Engineer: This site mixes an exposed strand backbone, acidic side chains and a hydrophobic patch beside a helix, so a binder must bury nonpolar surface without stranding polar groups. The target is an Asp23/Gls24 family envelope stress response protein from Nocardiopsaceae, and the binder is a nanobody.

Target: MRGDVASEGRRIADTVSGLPDIEGLSSGSLGTVCTPVPGGRIEGVALRDDSVQVGVVVRLGRPLPEIAADVHDAVLAMVPGRRVHVSIEDVAPDPAGTVTPPVR

Starting nanobody: EVQLLESGGGLVQPGGSLRLSCAASGRTDGLKSMGWFRQAPGKGREFVATIVLSLGIGYYGDSVKGRFTISRDNSKNTAYLQMNSLRAEDTAVYYCAAAYGINLDFDPDFGDYYWGQGTQVTVSS

Computed backbone of the complex, before any changes:
Amino acid sequence: MRGDVASEGRRIADTVSGLPDIEGLSSGSLGTVCTPVPGGRIEGVALRDDSVQVGVVVRLGRPLPEIAADVHDAVLAMVPGRRVHVSIEDVAPDPAGTVTPPVR
Amino acid sequence: EVQLLESGGGLVQPGGSLRLSCAASGRTDGLKSMGWFRQAPGKGREFVATIVLSLGIGYYGDSVKGRFTISRDNSKNTAYLQMNSLRAEDTAVYYCAAAYGINLDFDPDFGDYYWGQGTQVTVSS
């Protein structure tokens, strides 16, 4: 079924992954931002009836609200009848989460 | 999982100040943001402020910008909201919210937030 949930989700994921400030997609710490597909899931894109949520890992640089707005606008152009929600699941290469080794 | 302990509310005259605190405990590894929403009687939760814990950068709702300052102390897993120049319309229950992501659309229904119990702030002459 071309043009179904899986196809739509992959197109959104590919578009978001290609944006200049985006390190990658993320389903979040709870794993809830995803789209089930045969054989797995599309990480970082949750398609709902009236909304789309994307989870991203961003590169540190530009102000976070500007990055979130760019992602929002890119996704909205692909799903013009739905609300779009962007969650920044991490900021890379931000060392805050990686500079503290787990054991001392 | 993560628990949020809030303090610092109360009754204050217009123009006064209060400082709210929210201490996170339990599963605090991986928290990315903390902040506050507020709810006046008969209304939905309104975004007040959030702080990106790793960066220390705060974001504010338009109605509090310039009067409120959010900060954090990562060694204590605690966020602080300094509320100055308080007005009657600031009267609400203030809810601490913590998340493992950063939600800059500020929608309380789309964040995976952990919520505190709420702290009453009353601004009355």

Analyst: All structures and binding outcomes here are computed predictions, not laboratory measurements. Numbering runs sequentially along each chain, with no antibody scheme. Every replacement is made in the template, the best nanobody so far.

Engineer: CDR2's Leu55 rests on target Leu60, and CDR3's Tyr114 grazes target Leu30. Could L55N with Y114Q give a tighter predicted hold?

Analyst: No, a far looser one, with no reliable pose. Trading nonpolar surface for amides may suit those leucines poorly, but either replacement could be responsible.

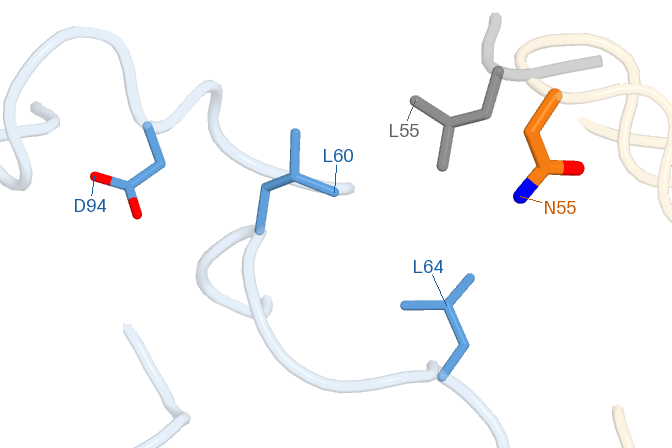
L55N near target Leu60, Leu64 and Asp94, with the old side chain gray, the new one orange and target residues blue. In every panel, a dashed line is a polar contact in that particular model; the text counts only contacts that most of the models share.

Engineer: In CDR3, Tyr100 contacts target Ser29, and Phe110 lies against target Ser51, Arg83 and His85. Is Y100H with F110H a predicted improvement?

Analyst: No, a large regression. The model finds no convincing placement, so the contacts offer no explanation.

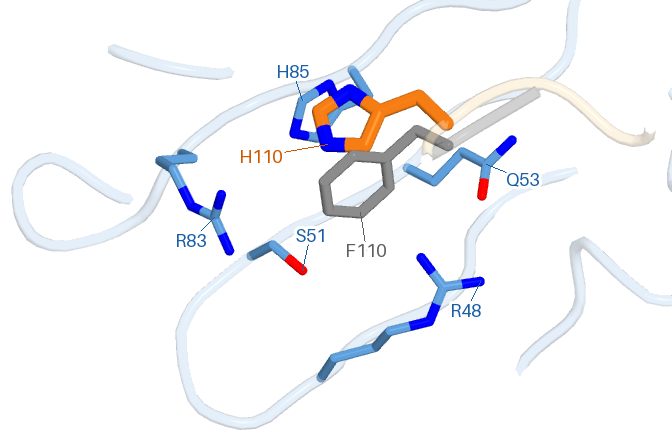
F110H overlaid on the template's pose, near target Ser51, Arg83 and His85.

Engineer: Does L55T, at the contact with target Leu60, combined with F110H, beside target His85, bind less well in the prediction?

Analyst: Yes, far less well, and the pose is uncertain. Threonine may offer Leu60 too little hydrophobic surface, though its effect is not isolated.

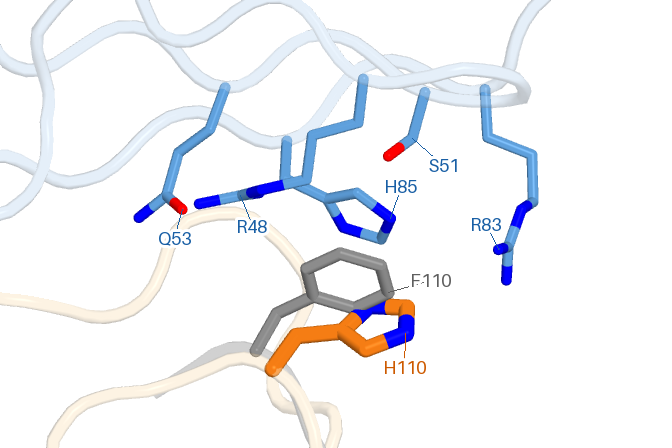
F110H superimposed on the template's pose, beside target Arg48, Arg83 and His85.

Engineer: CDR3's Gly101 only brushes target Ile88 and Glu89. What does G101N do to predicted affinity when paired with F110H, beside target His85?

Analyst: It raises it, and both enter the template. Asn101 lies against target Ser87 and Glu89 and hydrogen-bonds to Glu89, plausibly supplying a donor that glycine lacks. His110 keeps contact with His85 and adds a hydrogen bond involving backbone. As the pose shifts, binder Tyr100 and Asp107 lose their packing against the target. F110H is evidently tolerable, but the credit belongs to the pair.

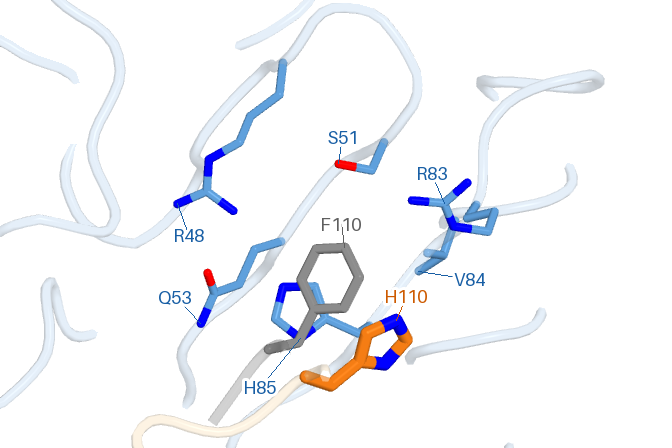
F110H with target Arg83, Val84 and His85.

Engineer: Binder Asn101 now bonds to target Glu89, while binder Asp105 skims target His85. Is N101R with D105P predicted to be stronger or weaker?

Analyst: Much weaker, without a dependable pose. Proline restricts the backbone and may distort CDR3, so this pair says little about arginine alone.

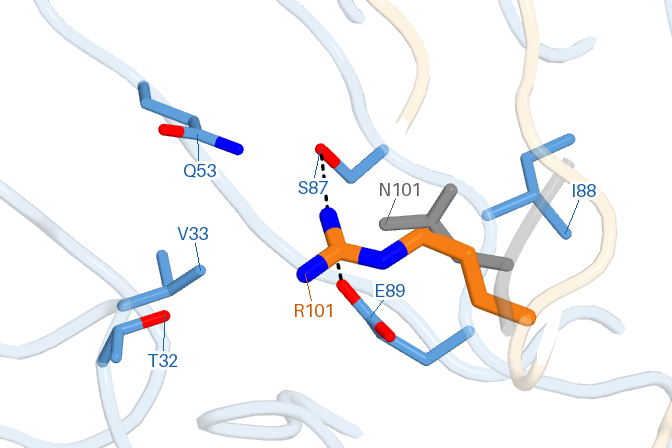
N101R near target Ser87, Ile88 and Glu89.

Engineer: Binder Tyr100 lightly touches target Ser29 and Glu89, and binder Leu104 sits on Leu64 and Pro65 of the target helix. Could Y100M with L104Y tighten the modelled hold?

Analyst: Yes, it tightens, and both are kept. Met100 contacts Ser29 and makes a backbone hydrogen bond to it. Tyr104 spans target Leu64, Ala68, Val86 and Ile88 and hydrogen-bonds to Val86's backbone. Its ring and hydroxyl seem suited to a hydrophobic groove with a polar edge, though neither replacement is isolated.

The pose also shifts. Binder Gly30 gains a backbone hydrogen bond to Ser29, binder Val52 meets target Val91, and binder Ser54 bonds to target Asp90, while binder Tyr59 leaves Pro65.

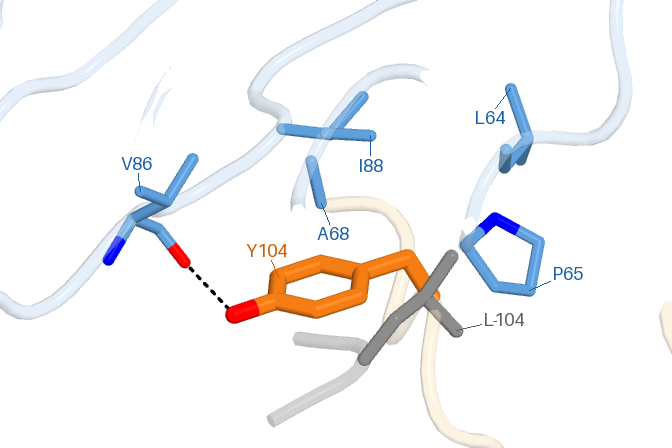
L104Y among target Leu64, Ala68, Val86 and Ile88.

Engineer: Binder Ser54 hydrogen-bonds to target Asp90. Binder Ile102 pairs backbones with target Ile88 and touches both residues. Does S54N with I102L improve computed binding?

Analyst: No, it regresses sharply, and no pose is trustworthy. Isoleucine's beta branching favors an extended backbone, so leucine might weaken the strand pairing, but asparagine could contribute too.

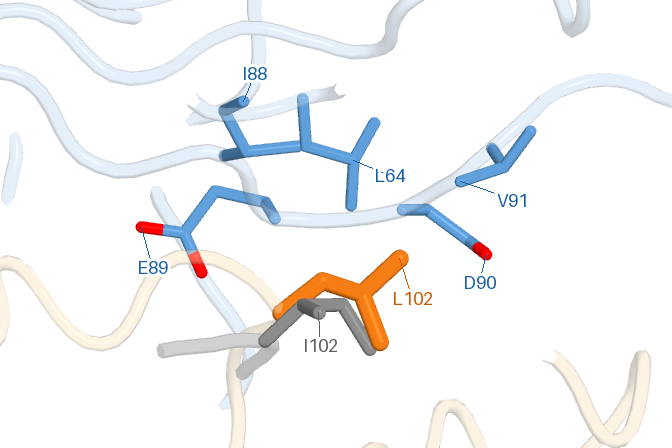
I102L near target Ile88, Glu89 and Asp90.

Engineer: Binder Ser54 and Asn101 face target Asp90 and Glu89, respectively. Is S54P with N101D expected to bind less well?

Analyst: Yes, far less well, with no settled pose. Proline cannot donate a hydrogen bond, and aspartate would put negative charge beside Glu89. Either could explain it.

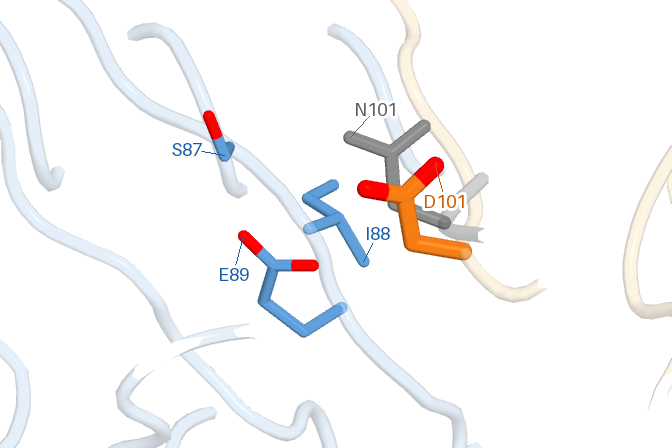
N101D beside target Ser87, Ile88 and Glu89.

Engineer: In CDR2, Tyr59 leans on target Leu64, and Ser54 bonds to target Asp90. What does S54G with Y59V do to predicted affinity?

Analyst: It lowers it greatly, leaving the placement uncertain. Glycine removes the hydroxyl, and valine may be too short to reach Leu64.

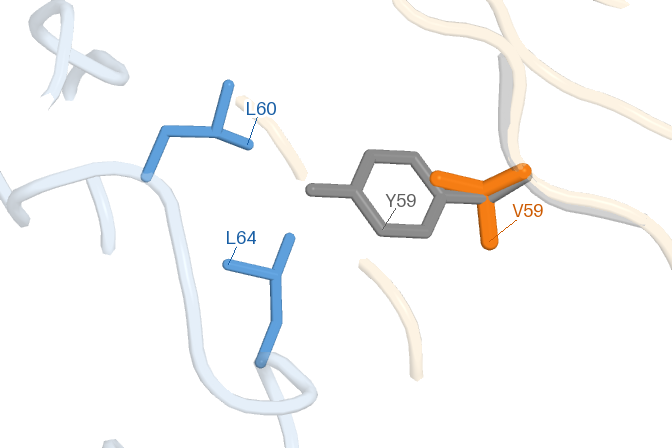
Y59V laid onto the template's pose, near target Leu60 and Leu64.

Engineer: Binder Asn101 contacts target Glu89, and binder Tyr104 fills the groove between helix and strand. Does N101G with Y104L model as stronger or weaker?

Analyst: Much weaker, with no credible pose. Both residues are present in the starting nanobody, so neither forbids docking, but this template apparently depends on at least one of their successors.

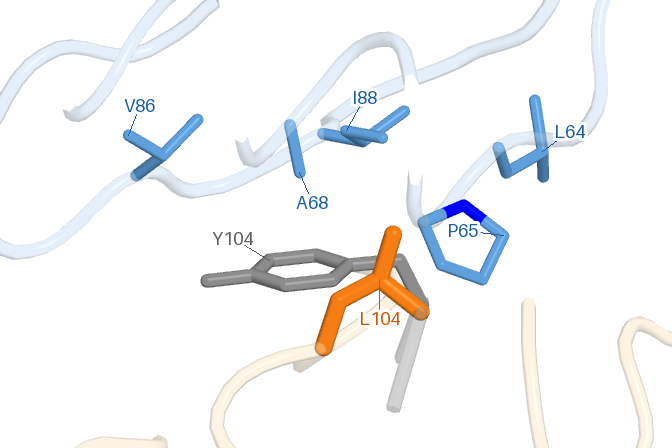
Y104L among target Leu64, Pro65, Ala68, Val86 and Ile88.

Engineer: CDR2's Ile57 touches target Leu60, and binder Asn101 rests on target Glu89. Could I57V with N101R give a tighter computed hold?

Analyst: Yes, a tighter hold, and this design becomes the template. In a shifted pose, Val57 still touches Leu60, while Arg101 lies along target Ser87 and forms a salt bridge with Glu89. Charge pairing is a plausible contributor. Arginine's earlier poor showing may therefore reflect D105P or the older template.

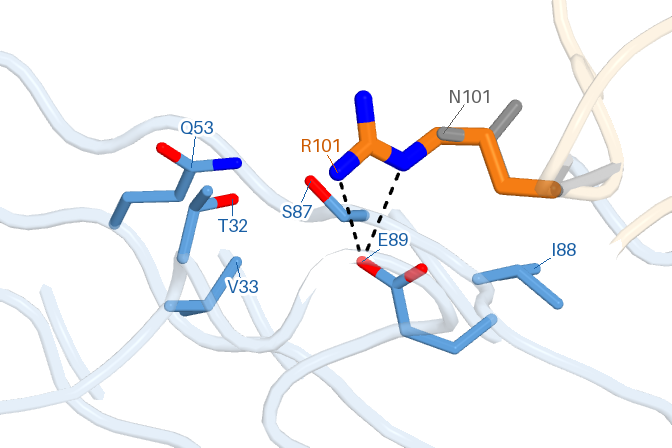
N101R with target Val33, Ser87 and Glu89.

Engineer: Binder Gly56 grazes target Pro102, and binder Arg101 bridges to target Glu89. Is G56D with R101N a predicted improvement?

Analyst: No, a regression. The pose moves, Asp56 finds no lasting partner, and Asn101 touches Glu89 without the salt bridge or the contact with target Ser87. That supports a role for arginine, although losing glycine's flexibility may also matter.

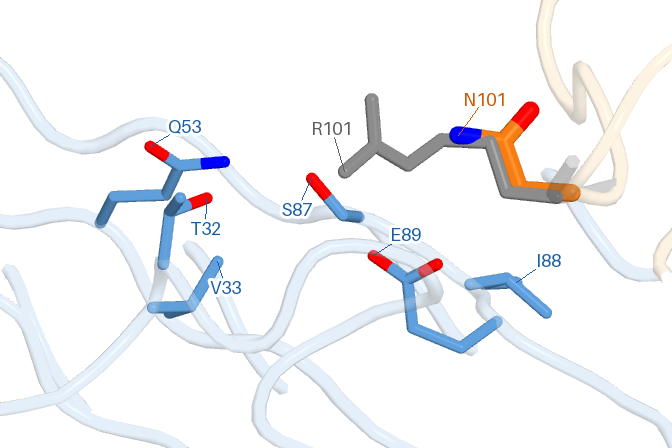
R101N near target Ser87, Ile88 and Glu89.

Engineer: Binder Tyr59 contacts target Leu64, and binder Arg101 lies across target Ser87 and Glu89. Does Y59D with R101I bind less well in the model?

Analyst: Yes, far less well, and docking is unreliable. Both replacements look mismatched, with a charge facing leucine and a hydrocarbon facing glutamate.

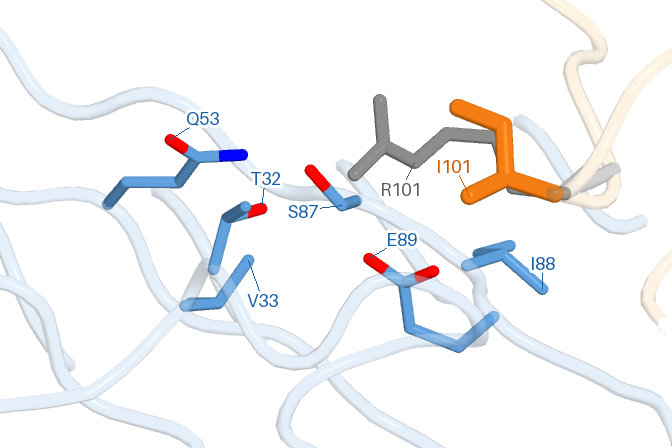
R101I overlaid on the template's pose, near target Ser87 and Glu89.

Engineer: Binder Leu55 now lies against target Val91 and Pro93. What does L55I alone do to predicted affinity?

Analyst: It raises it, and the template takes Ile55. The same two target residues are contacted, while binder Lys32 loses its packing against target Asp90. The gain belongs to this replacement, but the contacts do not explain it. Beta branching may subtly improve the fit.

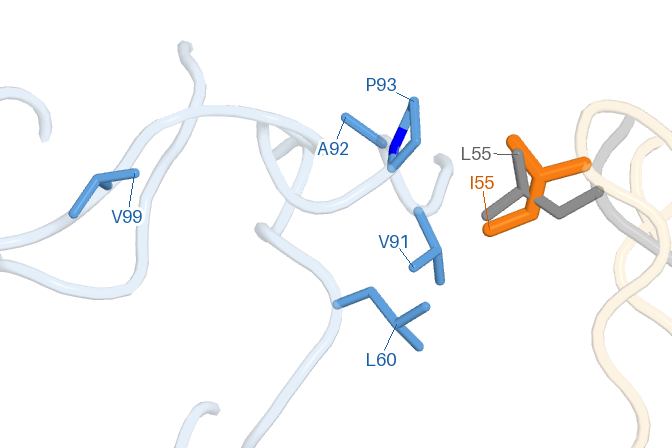
L55I beside target Leu60, Val91 and Pro93.

Engineer: Binder Ile55 covers target Val91 and Pro93, and binder Tyr104 reaches target Val86's backbone. Is I55L with Y104T predicted to be stronger or weaker?

Analyst: Far weaker, with no clear pose. Leu55 docks well in earlier templates, so suspicion falls mainly on threonine, which keeps a hydroxyl but lacks tyrosine's reach and bulk.

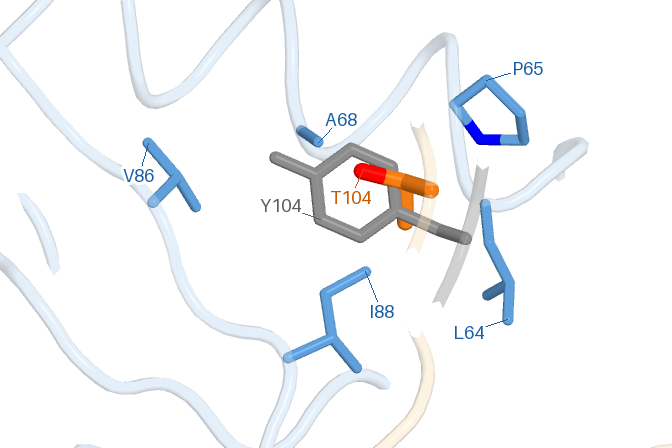
Y104T near target Leu64, Ala68, Val86 and Ile88.

Engineer: CDR1's Gly30 makes a backbone hydrogen bond to target Ser29, and binder Ser54 bonds to target Asp90. Could G30R with S54N tighten the predicted hold?

Analyst: No, it loosens. Both bonds survive, Arg30 adds contact with target Ser29 and Leu30, and binder Met100 also reaches Leu30, so the contacts leave the decline unexplained. Since Asn54 can dock here, I102L becomes the likelier cause of that earlier lost pose.

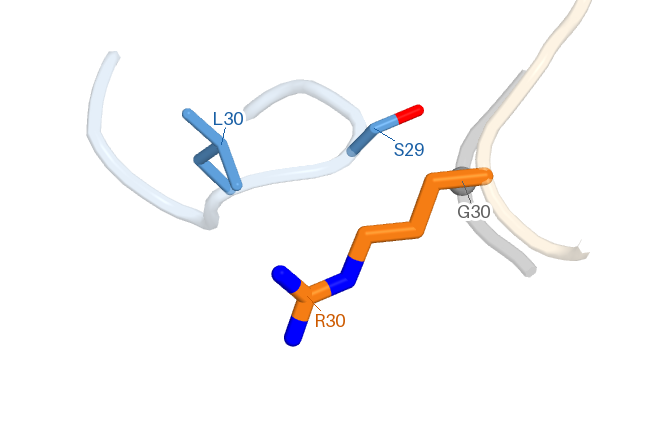
G30R beside target Ser29 and Leu30.

Engineer: Binder Gly30 bonds to target Ser29, and binder Arg101 pairs with target Glu89. Does G30P with R101K improve modelled binding?

Analyst: No, it is about the same, so the template stays. Pro30 retains the backbone bond, and binder Met100 gains contact with target Leu30. Lys101 touches Glu89 without a salt bridge, suggesting that the bridge is dispensable or that the other replacement offsets its loss.

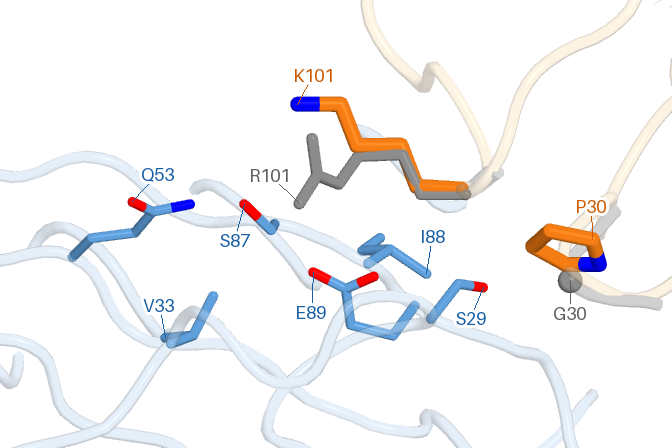
R101K and G30P with target Ser29, Ser87 and Glu89.

Engineer: Which design comes out best overall?

Analyst: The one carrying L55I, I57V, Y100M, G101R, L104Y and F110H. It is predicted to bind far better than the start, with a confidently modelled interface.

Final nanobody: EVQLLESGGGLVQPGGSLRLSCAASGRTDGLKSMGWFRQAPGKGREFVATIVLSIGVGYYGDSVKGRFTISRDNSKNTAYLQMNSLRAEDTAVYYCAAAMRINYDFDPDHGDYYWGQGTQVTVSS

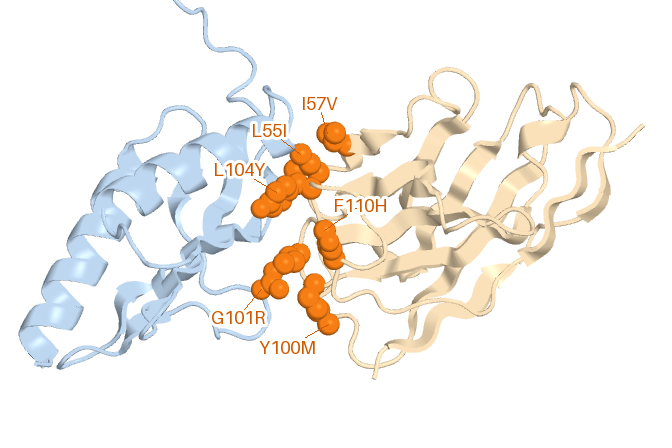
The final complex, with the target pale blue, the binder pale orange and side chains that differ from the start as orange spheres.

Engineer: What does this target want from a binder?

Analyst: In CDR3, the predictions favor Ile102 pairing backbones with target Ile88, and Tyr104 filling the neighboring groove while bonding to target Val86. Position 101 suits a long, positive side chain facing target Glu89, and Met100 joins CDR1's Gly30 in backbone bonds to target Ser29.

In CDR2, they favor nonpolar surface, with Val52 and Ile55 on target Val91, Val57 on target Leu60 and Tyr59 on target Leu64. Target Asp90 takes a hydrogen bond from binder Ser54 and, in the final model, a salt bridge from binder Lys32.

They disfavor polar residues at binder position 55, shrinking Tyr59 or Tyr104, removing the donor at 54, proline at 105, and acidic or hydrophobic residues at 101. Those cautions come from paired replacements, so each remains an inference.